Mutations at the interface of a minibinder designed against FR9Q

The target was FR9Q from Pseudomonadota: MSDLTGSWSLEESEFRLANGNITYPLGRNPSGRIIYMESGHMSVLLIAKGRANVGFIPEKFWLNIFGIKRIIGLIRLIRANSGVLGYSGRYSTDGKTVLHHVDLSSYPDFVGTRLVREVRYEEGRLVLENSTDSGSSRLVWAREI

The starting design was a minibinder of 63 residues: MNFEGLSLETIMIILYVMMEDEDPNKDKMRRLVEIARNKIFNSPDIDEDLLRWLDAVEEDVNQ

This is the structural model for those sequences.
């Protein structure tokens, strides 16, 4: 039985470039939860934090004073969807890799895709990695009780 | 698709996950990289490390 089953919270996210430099494409303090069920279903929510939201609606606020309630609603909608990705589906694993078969996603173009990650365990943490010629991503997940 | 309405943070998450796709839509990735670069260049503080990451994504897409 794989150790994947359970609920996990995101502790760390980084991308190491081929030259060795570390970048943080999801920000320095992202949040996330990934759940793997014994049934073969999975879900994940990723929230990028710590980044300024430039180009936000406030620059256009002065153009429509009579639409203040609509502007407030748009700002709330943008904040609710800003830096957030969720998807769910099924998974399969051979213990070294995990494949996510996406059935439902907040970004619709992921539906029907297959996402692949390498699986490792470090001091009770789940480490999901993906390596390319240009570098490697690394997400570190702590098990939740 | 109108990707320009997405925040930089959302585009970065999408690109990050697209790199894990076994058969990603490379034209979409190129377009998202371009939009992300424009948003970074229009910000008050240009984040050079994000630009380097976007360069790496583009290199992978173009192979």
């Amino acid at each position: 039985m794989s150790d994947l089953t359970g609920s996990w919270s995101l502790e760390e996210s980084e991308f190491r470039l081929a030259n060795g430099n570390i970048t943080y494409p999801l920000g320095r303090n992202p949040s996330g939860r990934i759940i793997y069920m014994e049934s073969g279903h999975m879900s994940v929510l990723l929230i990028a934090k710590g980044r300024a939201n430039v180009g936000f609606i406030p620059e256009k606020f002065w153009l429509n004073i009579f639409g203040i309630k609509r502007i407030i609603g748009l700002i709330r909608l943008i904040r609710a969807n800003s830096g957030v990705l969720g998807y769910s589906g099924r998974y399969s694993t051979d213990g070294k890799t995990v494949l996510h078969h996406v059935d439902l996603s907040s970004y619709p173009d992921f539906v029907g895709t297959r996402l692949v990650r390498e699986v490792r365990y470090e001091e009770g943490r789940l480490v999901l990695e993906n390596s390319t010629d240009s570098g490697s991503s690394r997400l570190v997940w702590a098990r939740e009780i | 698709m109108n990707f320009e309405g997405l925040s930089l943070e959302t585009i970065m998450i999408i690109l990050y996950v697209m790199m894990e796709d076994e058969d990603p839509n490379k034209d979409k990735m190129r377009r998202l990289v371009e939009i992300a670069r424009n948003k970074i260049f229009n910000s008050p503080d240009i984040d050079e490390d994000l630009l380097r990451w976007l360069d790496a994504v583009e290199e992978d897409v173009n192979q």

All structures and binding effects described here were predicted by computation, and none was measured in the laboratory.

The first candidate, D21S/K28Y, was predicted to bind less strongly than the starting design, which remained the current lead. In the loop after the binder's first helix, Asp21 had rested against target Thr113 and Leu115, whereas the shorter serine only grazed target Arg114 and Leu115. In the second helix, Tyr28 replaced a salt bridge to target Asp109 with packing and hydrogen bonds to that residue and Tyr107. These gains apparently did not make up for the losses.

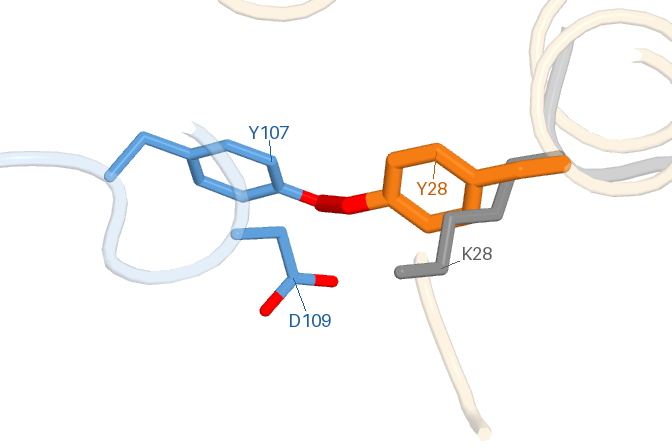
K28Y beside target Tyr107 and Asp109, with the old side chain in gray, the new one in orange and the target residues in blue. These views use one predicted model apiece and draw its polar contacts as dashes; a bond that most other predictions lack is treated as absent in the text.

The effect of D21L/E22D was to reduce predicted binding relative to the current lead. Binder Leu21 kept the aspartate's contacts and also reached target Phe110. Next to it in the loop, Asp22 retained the backbone hydrogen bond and salt bridge to target Arg114 but no longer lay against target Val116. Shortening this side chain may have been costly, although neither mutation was isolated.

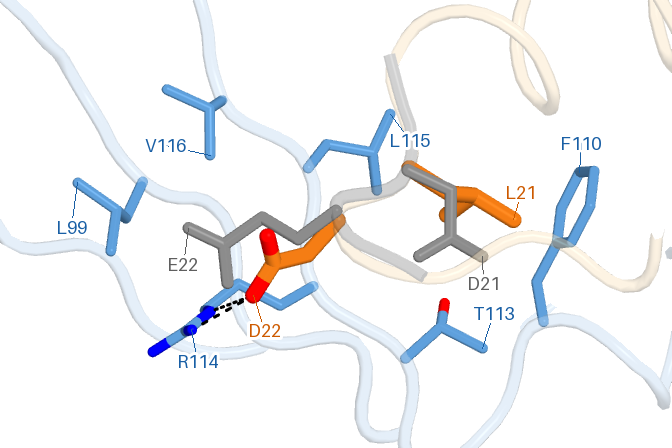
D21L/E22D with target Phe110, Thr113, Arg114, Leu115 and Val116.

D21Y/E59Q greatly weakened the predicted affinity for the target. Binder Asp21 had sat against target Thr113 and Leu115, while Glu59, in the third helix, had only brushed target Ser134. The candidate could not be placed reliably on the target, so there were no new contacts from which to explain the loss.

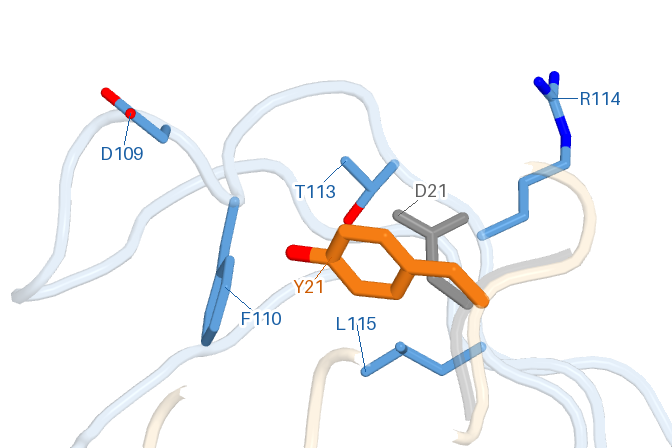
D21Y among target Asp109, Phe110, Thr113 and Leu115.

The E20Q/D60E candidate was modelled to engage the target less strongly than the current lead did. At the end of the binder's first helix, Gln20 preserved the backbone hydrogen bond to target Val116 but, being uncharged, offered target Arg117 a hydrogen bond in place of a salt bridge. In the third helix, Glu60 still hydrogen-bonded to target Thr132 and Ser134, yet lost the packing on Ser134 and the bond to its backbone. Small losses at both sites may have added up.

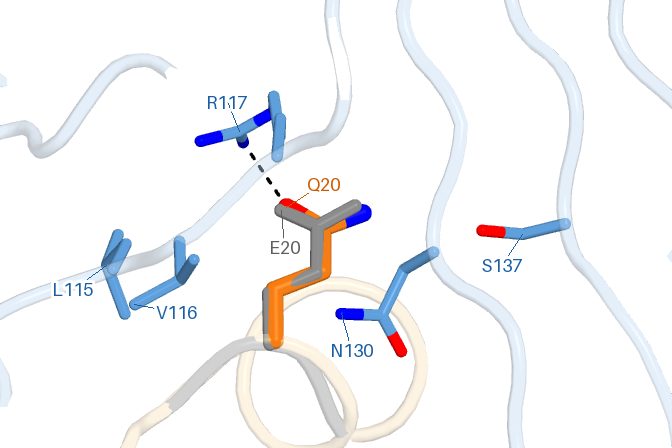
E20Q with target Val116, Arg117 and Asn130.

Relative to the current lead, D21Y/L50E made the design a far poorer predicted binder. Binder Tyr21 added a contact with target Phe110. In the third helix, however, Leu50 had leaned on target Pro25 and Arg51, and glutamate found no lasting partner there. Losing that packing was a plausible cause, but the tyrosine had now appeared in two large declines and could also have been responsible.

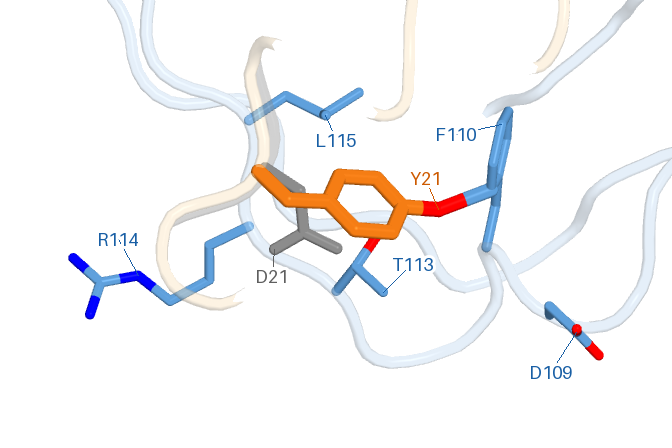
D21Y beside target Phe110, Thr113, Arg114 and Leu115.

When assessed for binding, M19Q/E20Q was predicted to hold the target about as strongly as the current lead, and it was not carried forward. Binder Gln19 gave up the methionine's contact with target Phe15 while keeping the backbone hydrogen bond to target Asn130. Binder Gln20 again hydrogen-bonded to target Arg117. Neither the methionine's packing nor the glutamate's charge seemed essential in this setting.

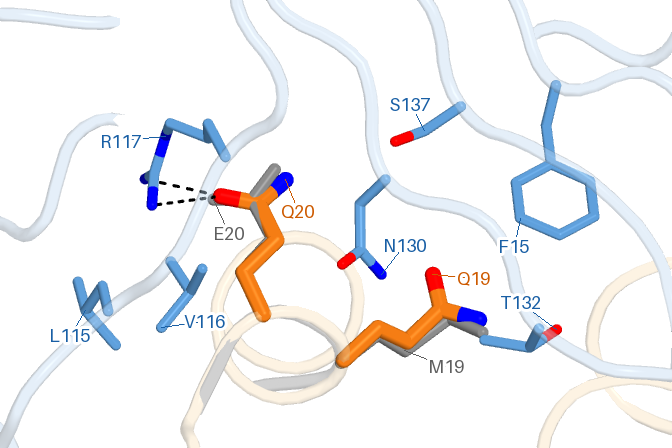
M19Q/E20Q with target Phe15, Val116, Arg117 and Asn130.

K39I/D47E did essentially nothing to computed binding, and the current lead stood. Position 39, in the binder's second helix, made no persistent target contact as either lysine or isoleucine. Lengthening the binder's loop residue Asp47 removed its salt bridge to target Arg51, which suggested that this ion pair contributed little.

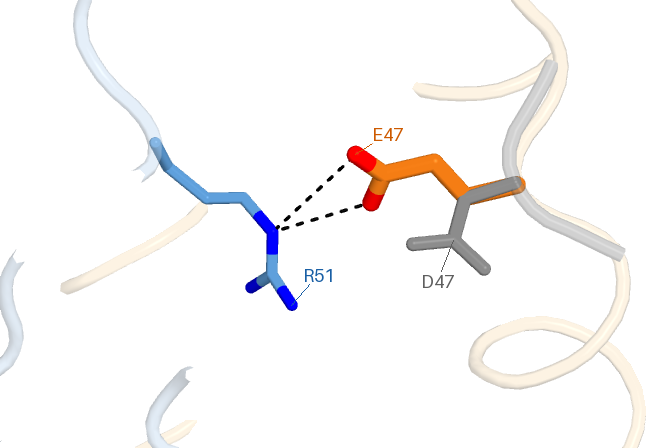
D47E near target Arg51.

E20K/D60P sharply lowered the expected affinity, and no dependable bound arrangement emerged. Lysine put a positive charge where binder Glu20 had paired with target Arg117. Proline removed the carboxylate that had bonded to target Thr132 and Ser134, and it tends to disrupt helices. Either repulsion or distortion could have accounted for the result.

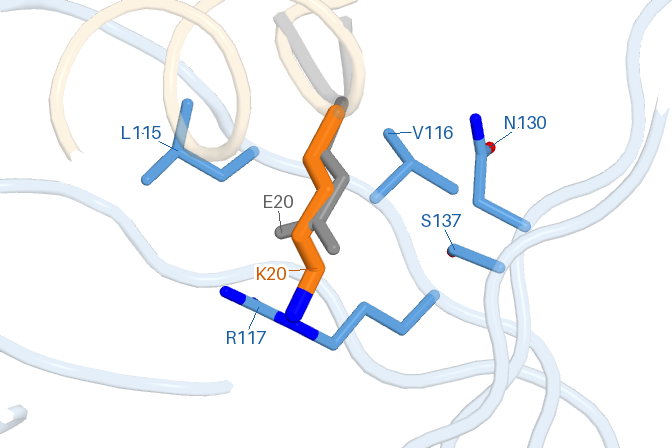
E20K laid onto the earlier design's pose, near target Val116, Arg117 and Asn130.

The Y16F/M18S candidate was predicted to engage the target more strongly than the current lead did, and it took over that role. In the binder's first helix, Phe16 kept the ring's contacts with target Pro25, Leu26, Ser137 and Leu139 and added Phe15, while the hydrogen bond to the backbone of target Arg138 disappeared with the hydroxyl. This largely nonpolar site may have suited a ring with no polar group to bury. Binder Ser18 touched target Phe110 as methionine had, and the gain could not be assigned to either mutation alone.

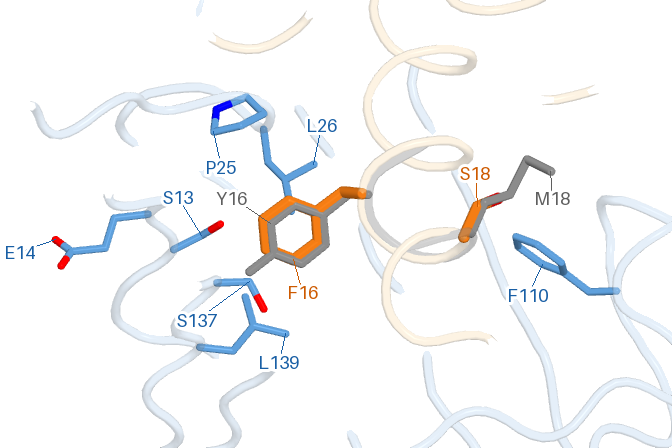
Y16F/M18S with target Pro25, Leu26, Phe110, Ser137 and Leu139.

Introduced into this new lead, E20Q/D60E made it a much poorer binder in the prediction. The mutations altered the binder residues that had formed the salt bridge to target Arg117 and the hydrogen bonds to target Thr132 and Ser134. The modelled complex was too uncertain to show why the same pair cost more than it had before.

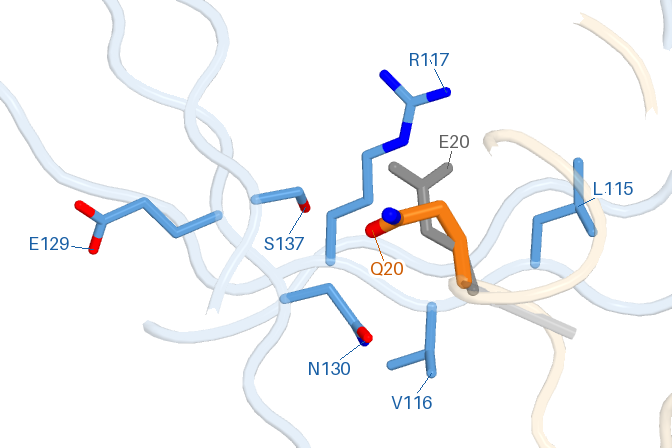
E20Q superimposed on the earlier design's pose, with target Val116, Arg117 and Asn130.

The T10E/D60E candidate was computed to bind far less strongly than the current lead and had no well-defined position on the target. Thr10, in the binder's first helix, had lightly touched target Ser82, Gly83 and Val84. A longer, charged side chain may have fitted poorly there, though its effect could not be separated from that of binder Glu60.

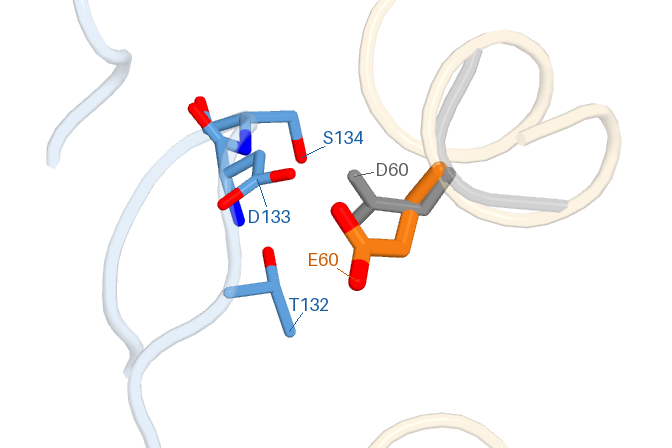
D60E laid onto the earlier design's pose, beside target Thr132, Asp133 and Ser134.

The effect of M19S/E20Y was a large reduction in predicted binding, again without a trustworthy model of the complex. Binder Met19 had lain against target Phe15, and binder Glu20 against target Arg117 and Asn130. Because glutamine had earlier been tolerated at both positions, the bulk of tyrosine or the small size of serine seemed a likelier cause than loss of charge alone.

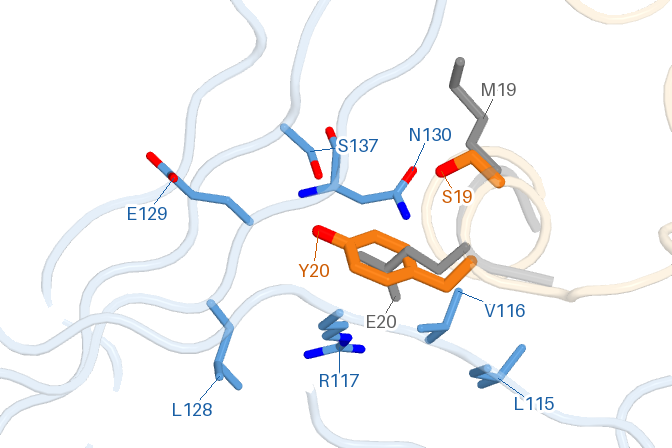
M19S/E20Y superimposed on the earlier design's pose, with target Val116, Arg117, Asn130 and Ser137.

L50R/W53F improved the predicted affinity, and the candidate, which retained Y16F/M18S, became the current lead. In the binder's third helix, Leu50 had by then only skimmed target Tyr24, Pro25 and Arg51. Arginine lay against target Pro25 and hydrogen-bonded to the backbone there and at Lys49, a role that suited its long side chain tipped with donors. Binder Phe53 kept the tryptophan's contacts with target Phe15 and Pro25 but lost Thr23. The new hydrogen bonds offered a plausible explanation, although the arginine was never tested alone.

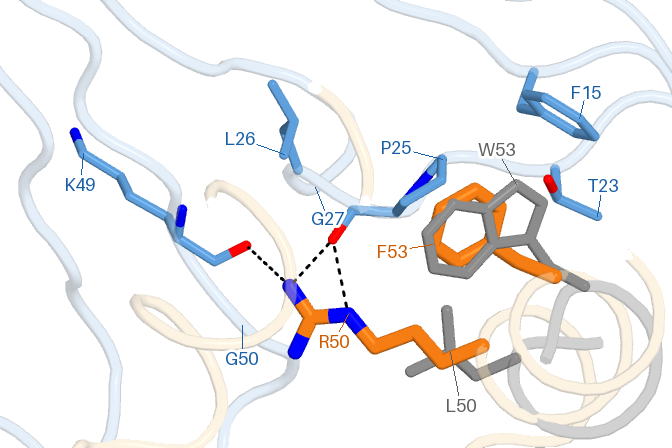
L50R/W53F with target Phe15, Thr23, Pro25 and Lys49.

The K28R/D60E candidate was expected to engage the target about as strongly as the current lead did, and it was not retained. Binder Arg28 preserved the packing and salt bridge with target Asp109. Binder Glu60 held on to target Thr132 and Ser134 and gained a backbone hydrogen bond to the latter, while binder Ala56 lost its own. The cost of glutamate at position 60 thus appeared to depend on the rest of the sequence.

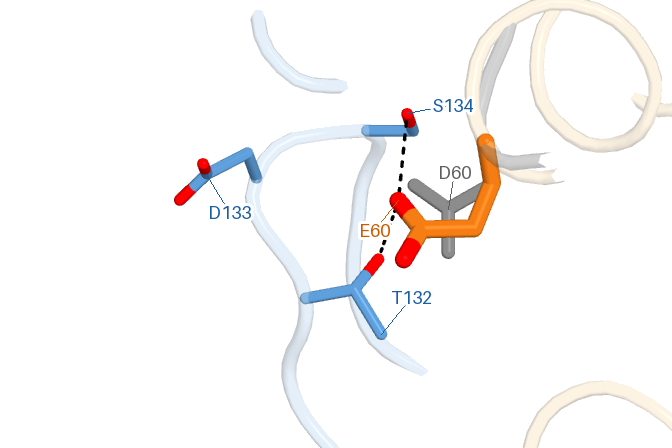
D60E with target Thr132, Asp133 and Ser134.

Relative to the current lead, E9A/E59F gave a roughly equivalent predicted binder and was not adopted. Glu9, in the binder's first helix, had stretched across target Ala48, Lys49, Gly50, Asn81 and Ser82 and hydrogen-bonded to the Gly50 backbone, whereas alanine reached only Ser82. Binder Phe59 settled against target Ser134. The two changes may have offset each other, or neither may have mattered much.

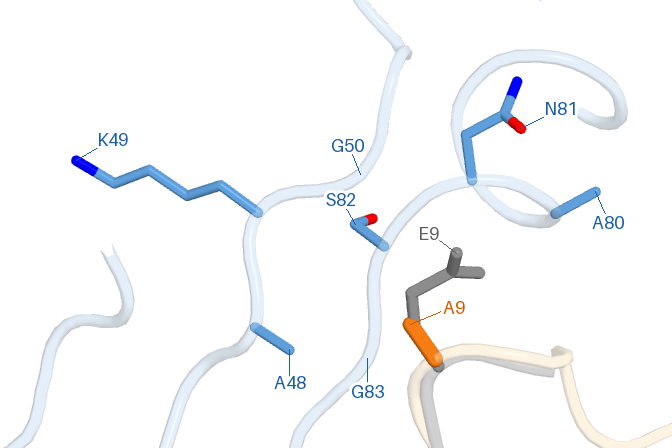
E9A among target Ala48, Lys49, Gly50, Asn81 and Ser82.

The E20Q/K28R candidate was predicted to bind about as strongly as the current lead, which stayed in place. Binder Gln20 kept the backbone bond to target Val116 and hydrogen-bonded to target Arg117, while binder Arg28 maintained the salt bridge to target Asp109. Both conservative mutations seemed to preserve enough of the original chemistry.

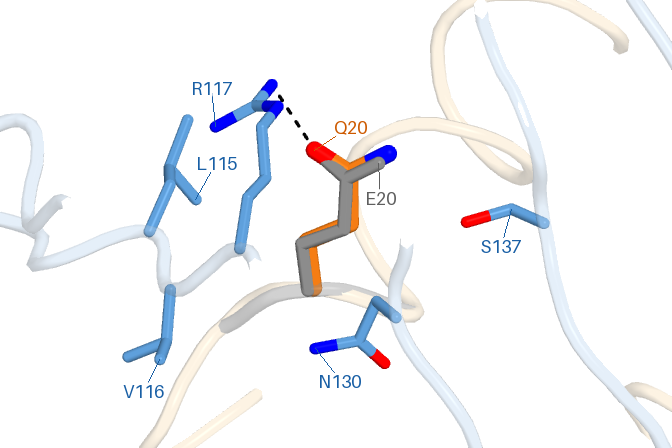
E20Q beside target Leu115, Val116, Arg117 and Asn130.

The best design overall carried Y16F/M18S/L50R/W53F and was predicted to bind far better than the starting design, through a confidently modelled interface. Its sequence was: MNFEGLSLETIMIILFVSMEDEDPNKDKMRRLVEIARNKIFNSPDIDEDRLRFLDAVEEDVNQ

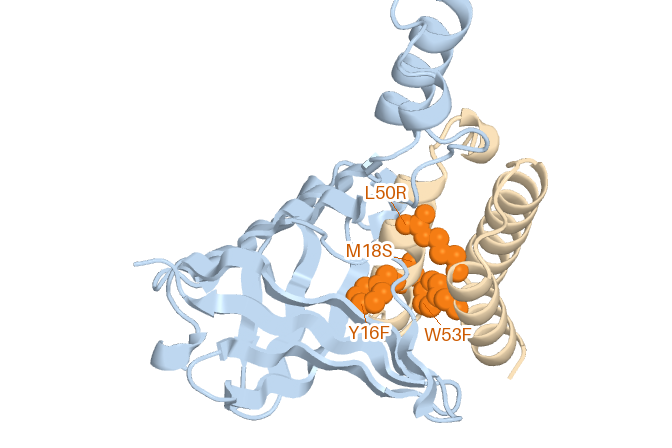
The whole final complex, with the target in pale blue, the binder in pale orange and the side chains that differ from the start as orange spheres.

Taken together, the predictions favored a nonpolar face on the binder's first helix. Ile13 and Val17, which were never varied, covered target residues including Leu46, Leu85 and Phe110, while binder Phe16, introduced together with Ser18, met target Pro25, Leu26 and Leu139. In the third helix they favored the pairing of a long hydrogen-bond donor at position 50, reaching the target backbone at Pro25 and Lys49, with a phenyl ring at position 53 against target Phe15 and Pro25.

Around this core, the predictions favored keeping binder Asp21 and Glu22 along target residues Thr113 to Val116, a positive side chain at position 28 opposite target Asp109, Glu20 against target Arg117, and Asp60 beside target Thr132 and Ser134. Glutamine at binder position 20 and glutamate at 60 were each tolerated in some candidates but were disfavored together. With the caveat that every mutation was tested in a pair, the predictions also argued against replacing binder Asp21, and against lysine or tyrosine at position 20, serine at 19, glutamate at 10 or 50, and proline at 60.